# A nanobody interface on a VOC family protein

The surface covered by the binder consisted of strands and adjoining loops of a VOC family protein from Sphingomonadaceae, with aliphatic, aromatic and charged side chains lying close together. The binder was a nanobody, numbered here sequentially rather than by an antibody scheme. Nothing was measured in the laboratory: all structures and outcomes were computed.

Target sequence: MSSDEPPIGVTPILTVADSAAAAEFYKQAYGAIEVARMPANDGSRRIMHLRLVIGGSTLIVMDEFSDSASYGGGSVAPTDRNRTTVTLHLQVKDAASTWGAALDAGATIVVPMERQFWGELYGRVRDPSGHEWTIAQWMPD

Starting nanobody: EVQLVESGGGLVQAGESLRLSCAASGSNVADLLVGWYRQPPGKQREGVAAIFDDGMTKYAESVKGRFAISKANAKNTVYLQMNSLRPEDTAVYYCKVYDDGGVYWGQGTQVTVSS

Backbone model:
Amino acid sequence: MSSDEPPIGVTPILTVADSAAAAEFYKQAYGAIEVARMPANDGSRRIMHLRLVIGGSTLIVMDEFSDSASYGGGSVAPTDRNRTTVTLHLQVKDAASTWGAALDAGATIVVPMERQFWGELYGRVRDPSGHEWTIAQWMPD
Amino acid sequence: EVQLVESGGGLVQAGESLRLSCAASGSNVADLLVGWYRQPPGKQREGVAAIFDDGMTKYAESVKGRFAISKANAKNTVYLQMNSLRPEDTAVYYCKVYDDGGVYWGQGTQVTVSS
């Protein structure tokens, strides 16, 4: 049963320039499932709240509203000149497949996917919206 | 453009300590994944320690508890403190940085630990 009740716990909210485009990236790259989409009720085509589930965890994506006091607009999308203060870590069972899908979907490489000496297959990408993701699979030997 | 210069190597006796430095230019190590690697005589280069942009550290099992990696962001420098050195730690030590999809290495510094 799908529920409108928000999950208990911490849910990241990512501000992006175009939440619809970002959601398509996360669906293609990470197999995200869209569970809700709430457009802004301000006459624009922007999206206030787009809820995704990736690997059982919830992620929210929203457009910028820095021009609107009604939506508490202080958050801005990442730019080429600004790194975000948050990196999202995605632990998966098949990092090579997720990596390939992310690059095919338009992510750019920050740290190449490699088997690292600490026992992980690990890499880092920047998604097309400017958020950074570490993608890892535990592979000790 | 990105340049890494290691220093601090030398000849020491087993049980002694050394601190290696990796001074960076053309890149800001505070924001990057930086690692120390070593190449023992006649062997392939192997990972030793890494420090992430958020300060998390990883170590090879053979050095845990003896080595410590750190950053001095104001000096754009990464350190490897090596305590309780063993002859098996003898190697050329290299720093490595990942910057914007690129991988950059320093020229290396020799550490020799005599028994």

Each design was compared with the parent sequence, the best found up to that point. All replacements were in the binder.

## CDR3 and the flanking loops

The first design combined Y59F, D100E and G101D. Binder Tyr59 had grazed target Phe117, Asp100 had formed a salt bridge with target Arg126, and Gly101 had hydrogen-bonded to target Val110, backbone to backbone. The result was predicted to be a poorer binder. Glu100 kept the bridge, but the backbone bond disappeared, as did binder Lys96's bridge to target Glu114 and binder Val103's packing on target Pro112. Aspartate may have fitted poorly where glycine lay against the strand.

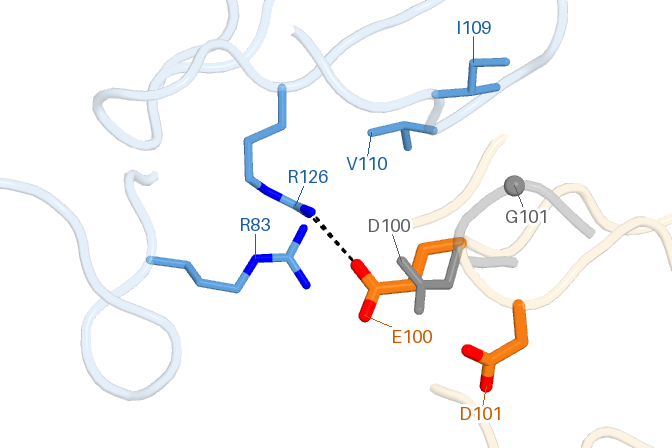
D100E and G101D near target Ile109, Val110 and Arg126, with old side chains gray, new ones orange and target residues blue. Each close-up shows one of several predicted models, with close polar atoms joined by dashes; the text goes by what most predictions agree on, which may be fewer bonds.

L32D and Y59L replaced a leucine without steady contact and the tyrosine beside target Phe117. This variant was predicted to bind better and became the parent sequence. Asp32 found no steady partner and Leu59 only brushed Phe117, leaving the gain unexplained.

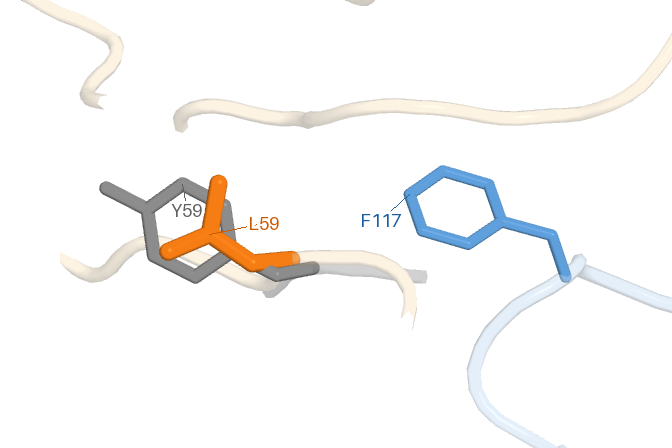
Y59L beside target Phe117.

M56E and D100S changed a methionine with no stable contact and the aspartate paired with target Arg126. Compared with the parent sequence, the design showed a large loss of predicted affinity. No reliable pose emerged, so the added charge and the removed one could not be judged separately.

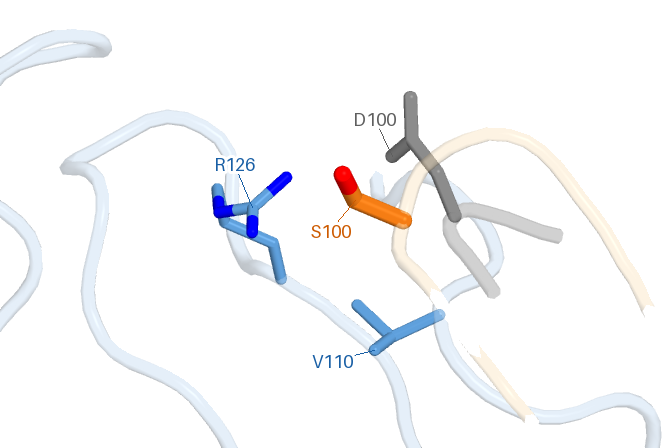
D100S near target Val110 and Arg126.

D53N, K96G, D100L and G101Y altered the residues bridging to target Arg124, Glu114 and Arg126, and the glycine bonded to Val110. Here predicted binding fell sharply. The binder could not be placed with confidence, plausibly because three charge pairs were removed at once.

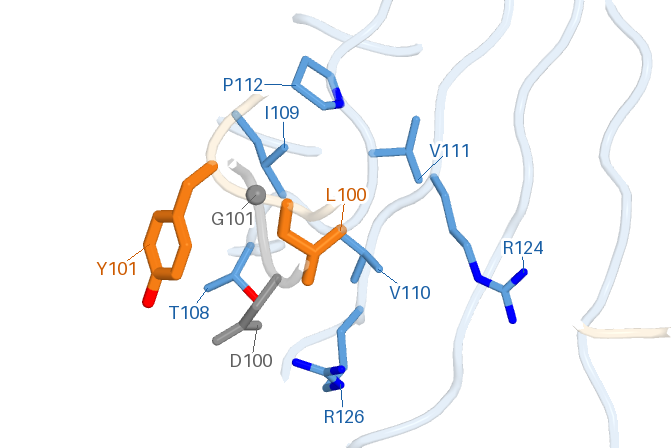
G101Y and D100L, laid onto the earlier pose, near target Ile109, Val110, Arg124 and Arg126.

N28S and D31P, at positions then lacking steady contacts, accompanied D100S at the bridge to target Arg126. The variant was predicted to perform better against the target and became the parent sequence. Ser100 only skimmed target Ile109 and Val110, but binder Asp32 now bridged to target Arg83 and packed on Val110. Proline, which restricts the backbone, may have positioned its neighbour. The Arg126 bridge was dispensable here, casting suspicion on M56E in the earlier pairing.

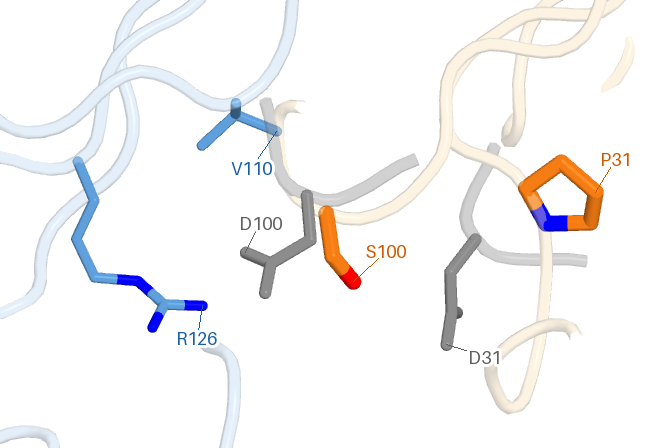
D100S and D31P, with target Val110 and Arg126.

Next came S28I, D54S, L59Y and G102D, of whose original residues only Leu59 had touched the target, lightly, at Phe117. Together they helped modelled binding and were carried forward as the parent sequence. None gained a contact, and binder Lys58 and Ala60 stopped packing on Phe117, so the contacts offered no explanation.

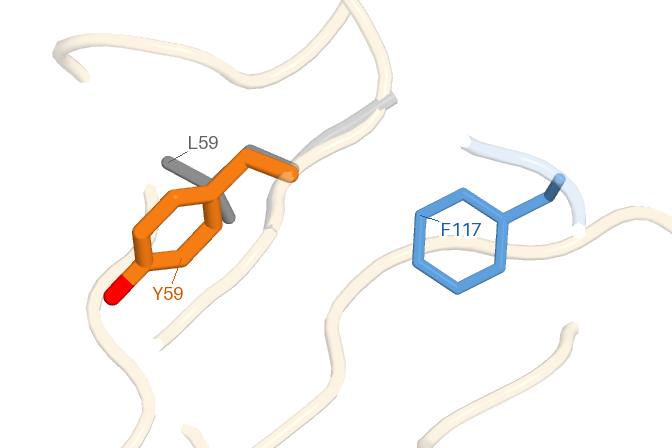
L59Y beside target Phe117.

## The arginines and the central strand

P31D, D32N, S100D and D102L replaced two residues without steady contacts, Pro31 and Asp102, along with Asp32, on target Arg83 and Val110, and Ser100, near Ile109 and Val110. This was expected to be a much poorer binder. Asp31 made a backbone hydrogen bond to Arg83, but neutral Asn32 scarcely reached it, and Asp100 did not recover its bridge. Binder Tyr98 and Val103 lost packing on target Glu114 and Pro112, respectively. The charge seemed better placed at position 32.

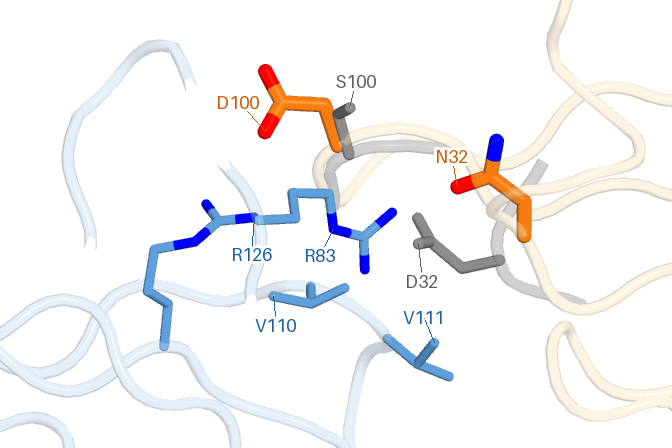
D32N and S100D near target Arg83, Val110 and Arg126.

F52L and G101A changed the ring resting on target Trp118 and Tyr122 and the glycine bonded to Val110. The variant was computed to bind far worse. Those contacts survived, and Ala101 added packing on target Ile109, yet binder Tyr98 lost its hydrogen bond to target Gln116 and Val103 left Pro112. The extra methyl group may have displaced CDR3, or leucine may have covered the aromatic surface less well.

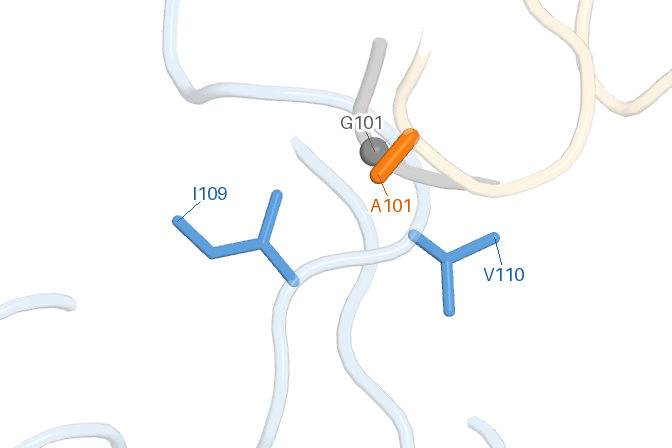
G101A against target Ile109 and Val110.

D53W and V103L replaced the partners of target Arg124 and Pro112, respectively. Predicted affinity dropped far below that of the parent sequence. Trp53 merely grazed Arg124 and nearby threonines, Leu103 held no contact, and binder Tyr98 again lost target Gln116. Added bulk apparently substituted for neither charge pairing nor close fit.

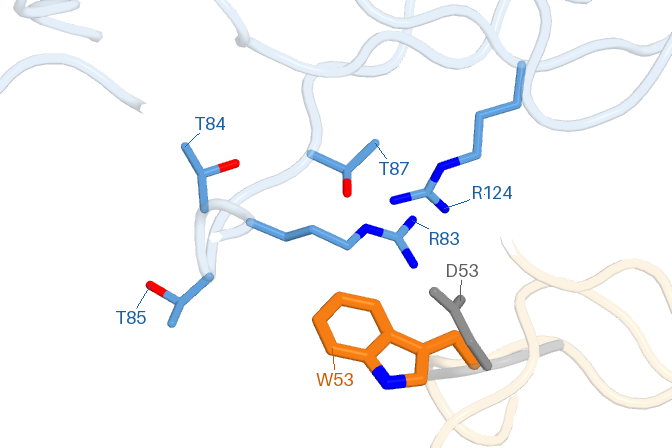
D53W near target Arg124, Thr84, Thr85 and Thr87.

L33M, K96R, S100I and G101H followed. Leu33 had brushed target Val111, Gln116 and Trp118, Lys96 had bridged to Glu114, and Ser100 and Gly101 had lain along Val110. These replacements greatly lowered computed binding. Met33 packed on Trp118, while binder Ala50 ceased to, and Arg96 kept the bridge. However, the backbone bond and Tyr98's bond to Gln116 were lost, and binder Asp32 approached the like-charged target Glu132, suggesting a shifted pose.

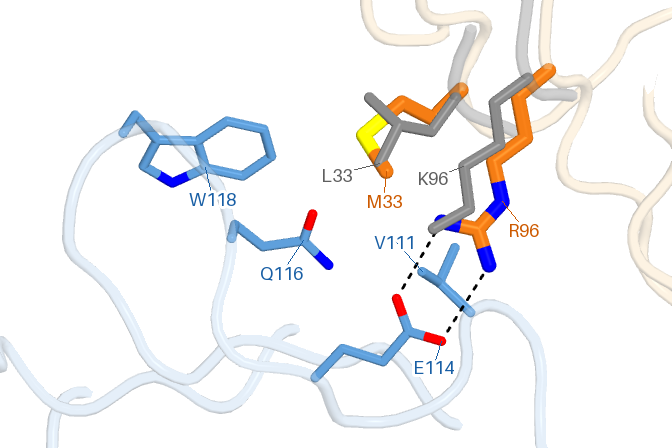
L33M and K96R near target Val111, Glu114, Gln116 and Trp118.

Another design combined D32Y, K96R, Y98I and S100R. Asp32 and Lys96 had held their salt bridges and Ser100 its light contacts, while Tyr98 had packed on target Val111, Pro112 and Glu114 and hydrogen-bonded to Glu114 and Gln116. The variant was expected to perform far worse. Tyr32 hydrogen-bonded to target Arg83 and Arg126, and Arg96 retained its bridge, but Ile98 kept only Val111 and Pro112. The new bonds presumably could not offset the missing hydroxyl and Asp32 charge.

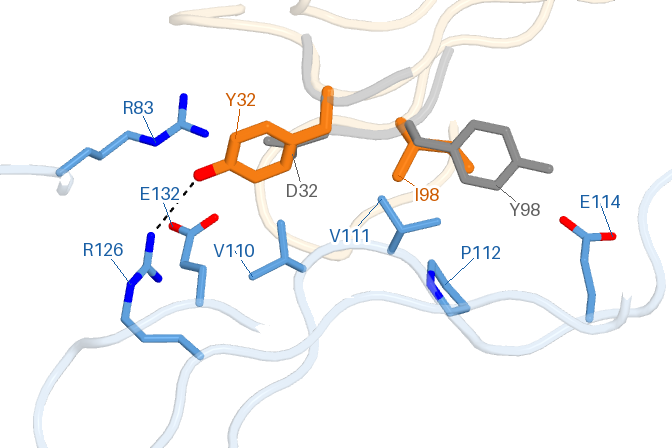
D32Y and Y98I near target Arg83, Val111, Pro112, Glu114 and Arg126.

## The aromatic loop

D32S and D53S altered the partners of target Arg83 and Arg124, while A50M and K58V altered residues packed on Trp118 and, for Ala50, Phe117. The combination hurt predicted binding severely. Met50 and Val58 each packed on both rings and Ser53 hydrogen-bonded to Arg124, but both salt bridges were gone. Hydrophobic contact seemed insufficient to replace them.

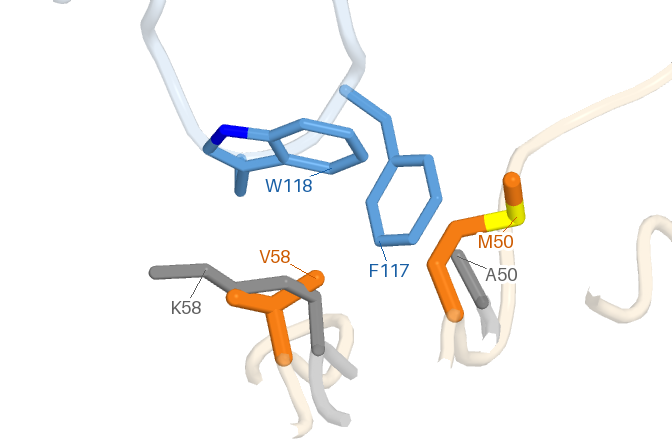
A50M and K58V against target Phe117 and Trp118.

A50L, S100T and G101D enlarged the alanine on target Phe117 and Trp118 and the two residues beside Val110. The product was predicted to be a far weaker binder. It had no dependable pose; crowding at either site was possible.

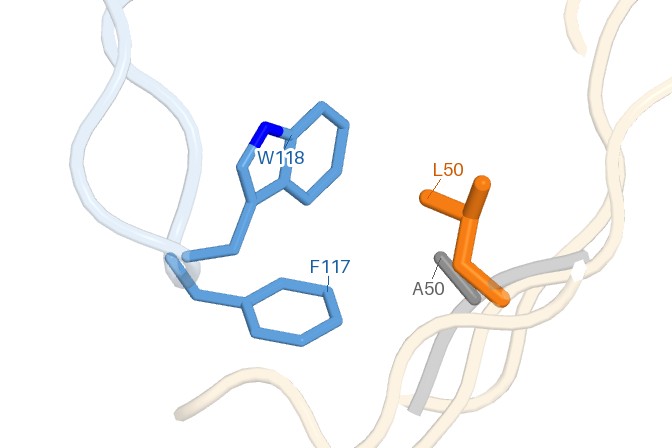
A50L beside target Phe117 and Trp118.

A50G shrank the same alanine, while Y59F and Y98F removed hydroxyls from the tyrosine grazing target Phe117 and the one bonded to Glu114 and Gln116. This variant was expected to bind worse. Gly50 lost Trp118 and hardly touched Phe117, whereas Phe98 kept its packing without either hydrogen bond. Either loss could have contributed.

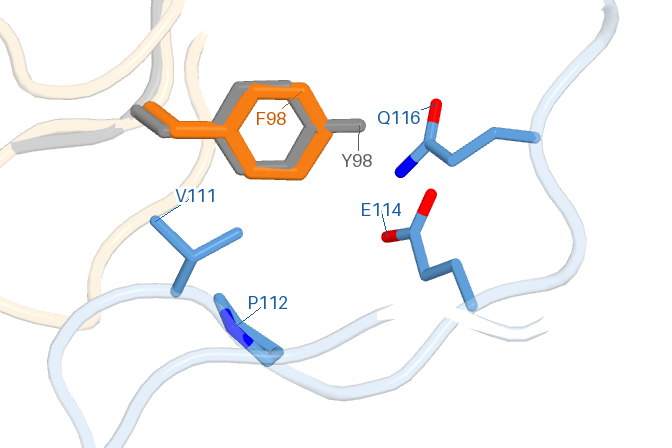
Y98F near target Val111, Pro112, Glu114 and Gln116.

## The surroundings of binder Tyr98

P31D, D32N and Y98F replaced the non-contacting proline, the partner of target Arg83 and the hydrogen-bonding tyrosine. Relative to the parent sequence, the loss of modelled affinity was large. Asp31 again made a backbone bond to Arg83, but Asn32 had no steady contact and Phe98 retained only target Val111 and Pro112. Preserving side-chain shape without the charge or hydroxyl appeared inadequate.

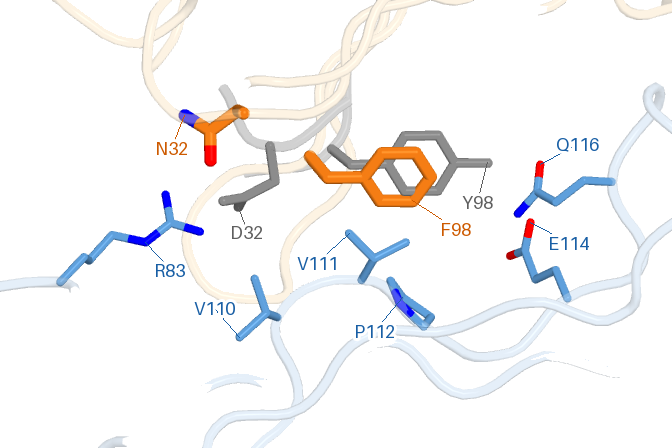
Y98F and D32N near target Arg83, Val111, Pro112, Glu114 and Gln116.

D32L, Y59R, Y98T and G101R changed residues that had met target Arg83, Phe117, the Val111 to Gln116 stretch and Val110, respectively. Here computed binding declined steeply. Leu32 packed on Val110 without a bridge, Thr98 reached only Val111, and the contacts of binder positions 101 and 103 vanished. CDR3 had seemingly lost much of its hold.

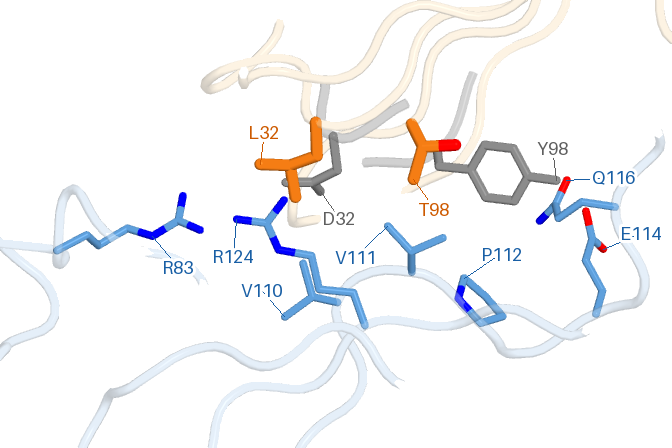
Y98T and D32L near target Arg83, Val110, Val111, Glu114 and Gln116.

D53N, Y98F, S100D and G101A altered the partner of target Arg124, the tyrosine bonded to Glu114 and Gln116, and the pair along Val110. The variant was predicted to perform much worse. Ala101 kept the backbone bond and packed on target Ile109, but Asn53 lost its bridge, Phe98 made no hydrogen bonds and Asp100 only skimmed Val110 and Arg126. The polar losses probably outweighed the added packing.

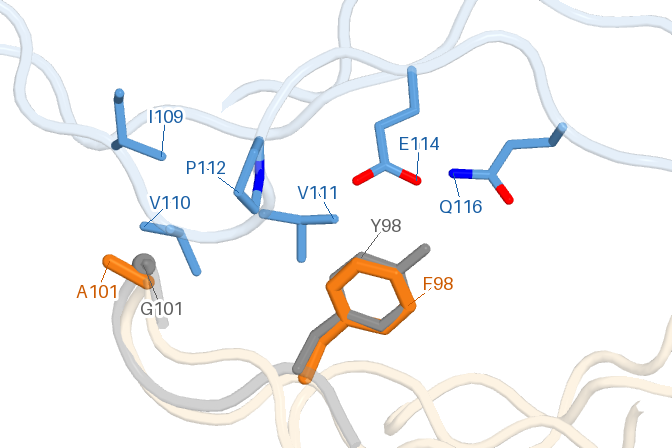
Y98F and G101A near target Ile109, Val110, Glu114 and Gln116.

## What the predictions favored

The best design was the sixth, which differed from the start by N28I, D31P, L32D, D54S, D100S and G102D. It had a confidently modelled interface and was predicted to bind far better than the starting nanobody.

Final nanobody: EVQLVESGGGLVQAGESLRLSCAASGSIVAPDLVGWYRQPPGKQREGVAAIFDSGMTKYAESVKGRFAISKANAKNTVYLQMNSLRPEDTAVYYCKVYDSGDVYWGQGTQVTVSS

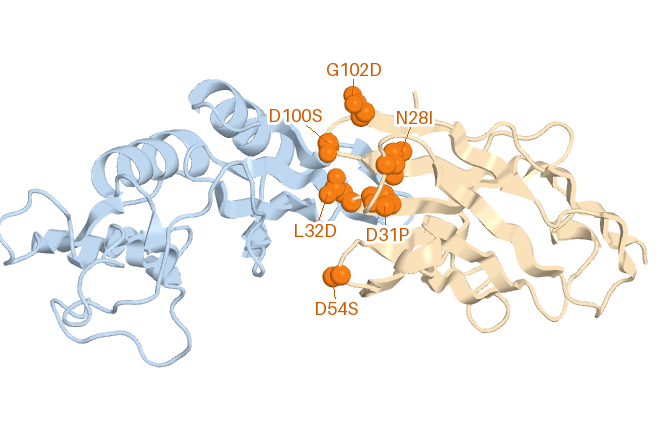
The final complex, with the target pale blue, the binder pale orange and side chains differing from the start as orange spheres.

Because replacements always came in groups, individual preferences remained inferences. The predictions favored acidic side chains at binder positions 32 and 53, facing target Arg83 and Arg124, and a positive one at 96, facing Glu114; a bridge to Arg126 was unnecessary. In CDR3 they favored Tyr98, whose ring packed on target Val111 and Pro112 while the residue hydrogen-bonded to Glu114 and Gln116, together with Gly101 against the Val110 backbone and compact Val103 on Pro112. Target Phe117, Trp118 and Tyr122 were covered by binder Tyr37, small Ala50, aromatic Phe52 and Lys58. The changes to avoid, as modelled, were neutralizing Asp32 or Asp53, removing the Tyr98 hydroxyl, resizing Ala50 and placing any side chain at position 101.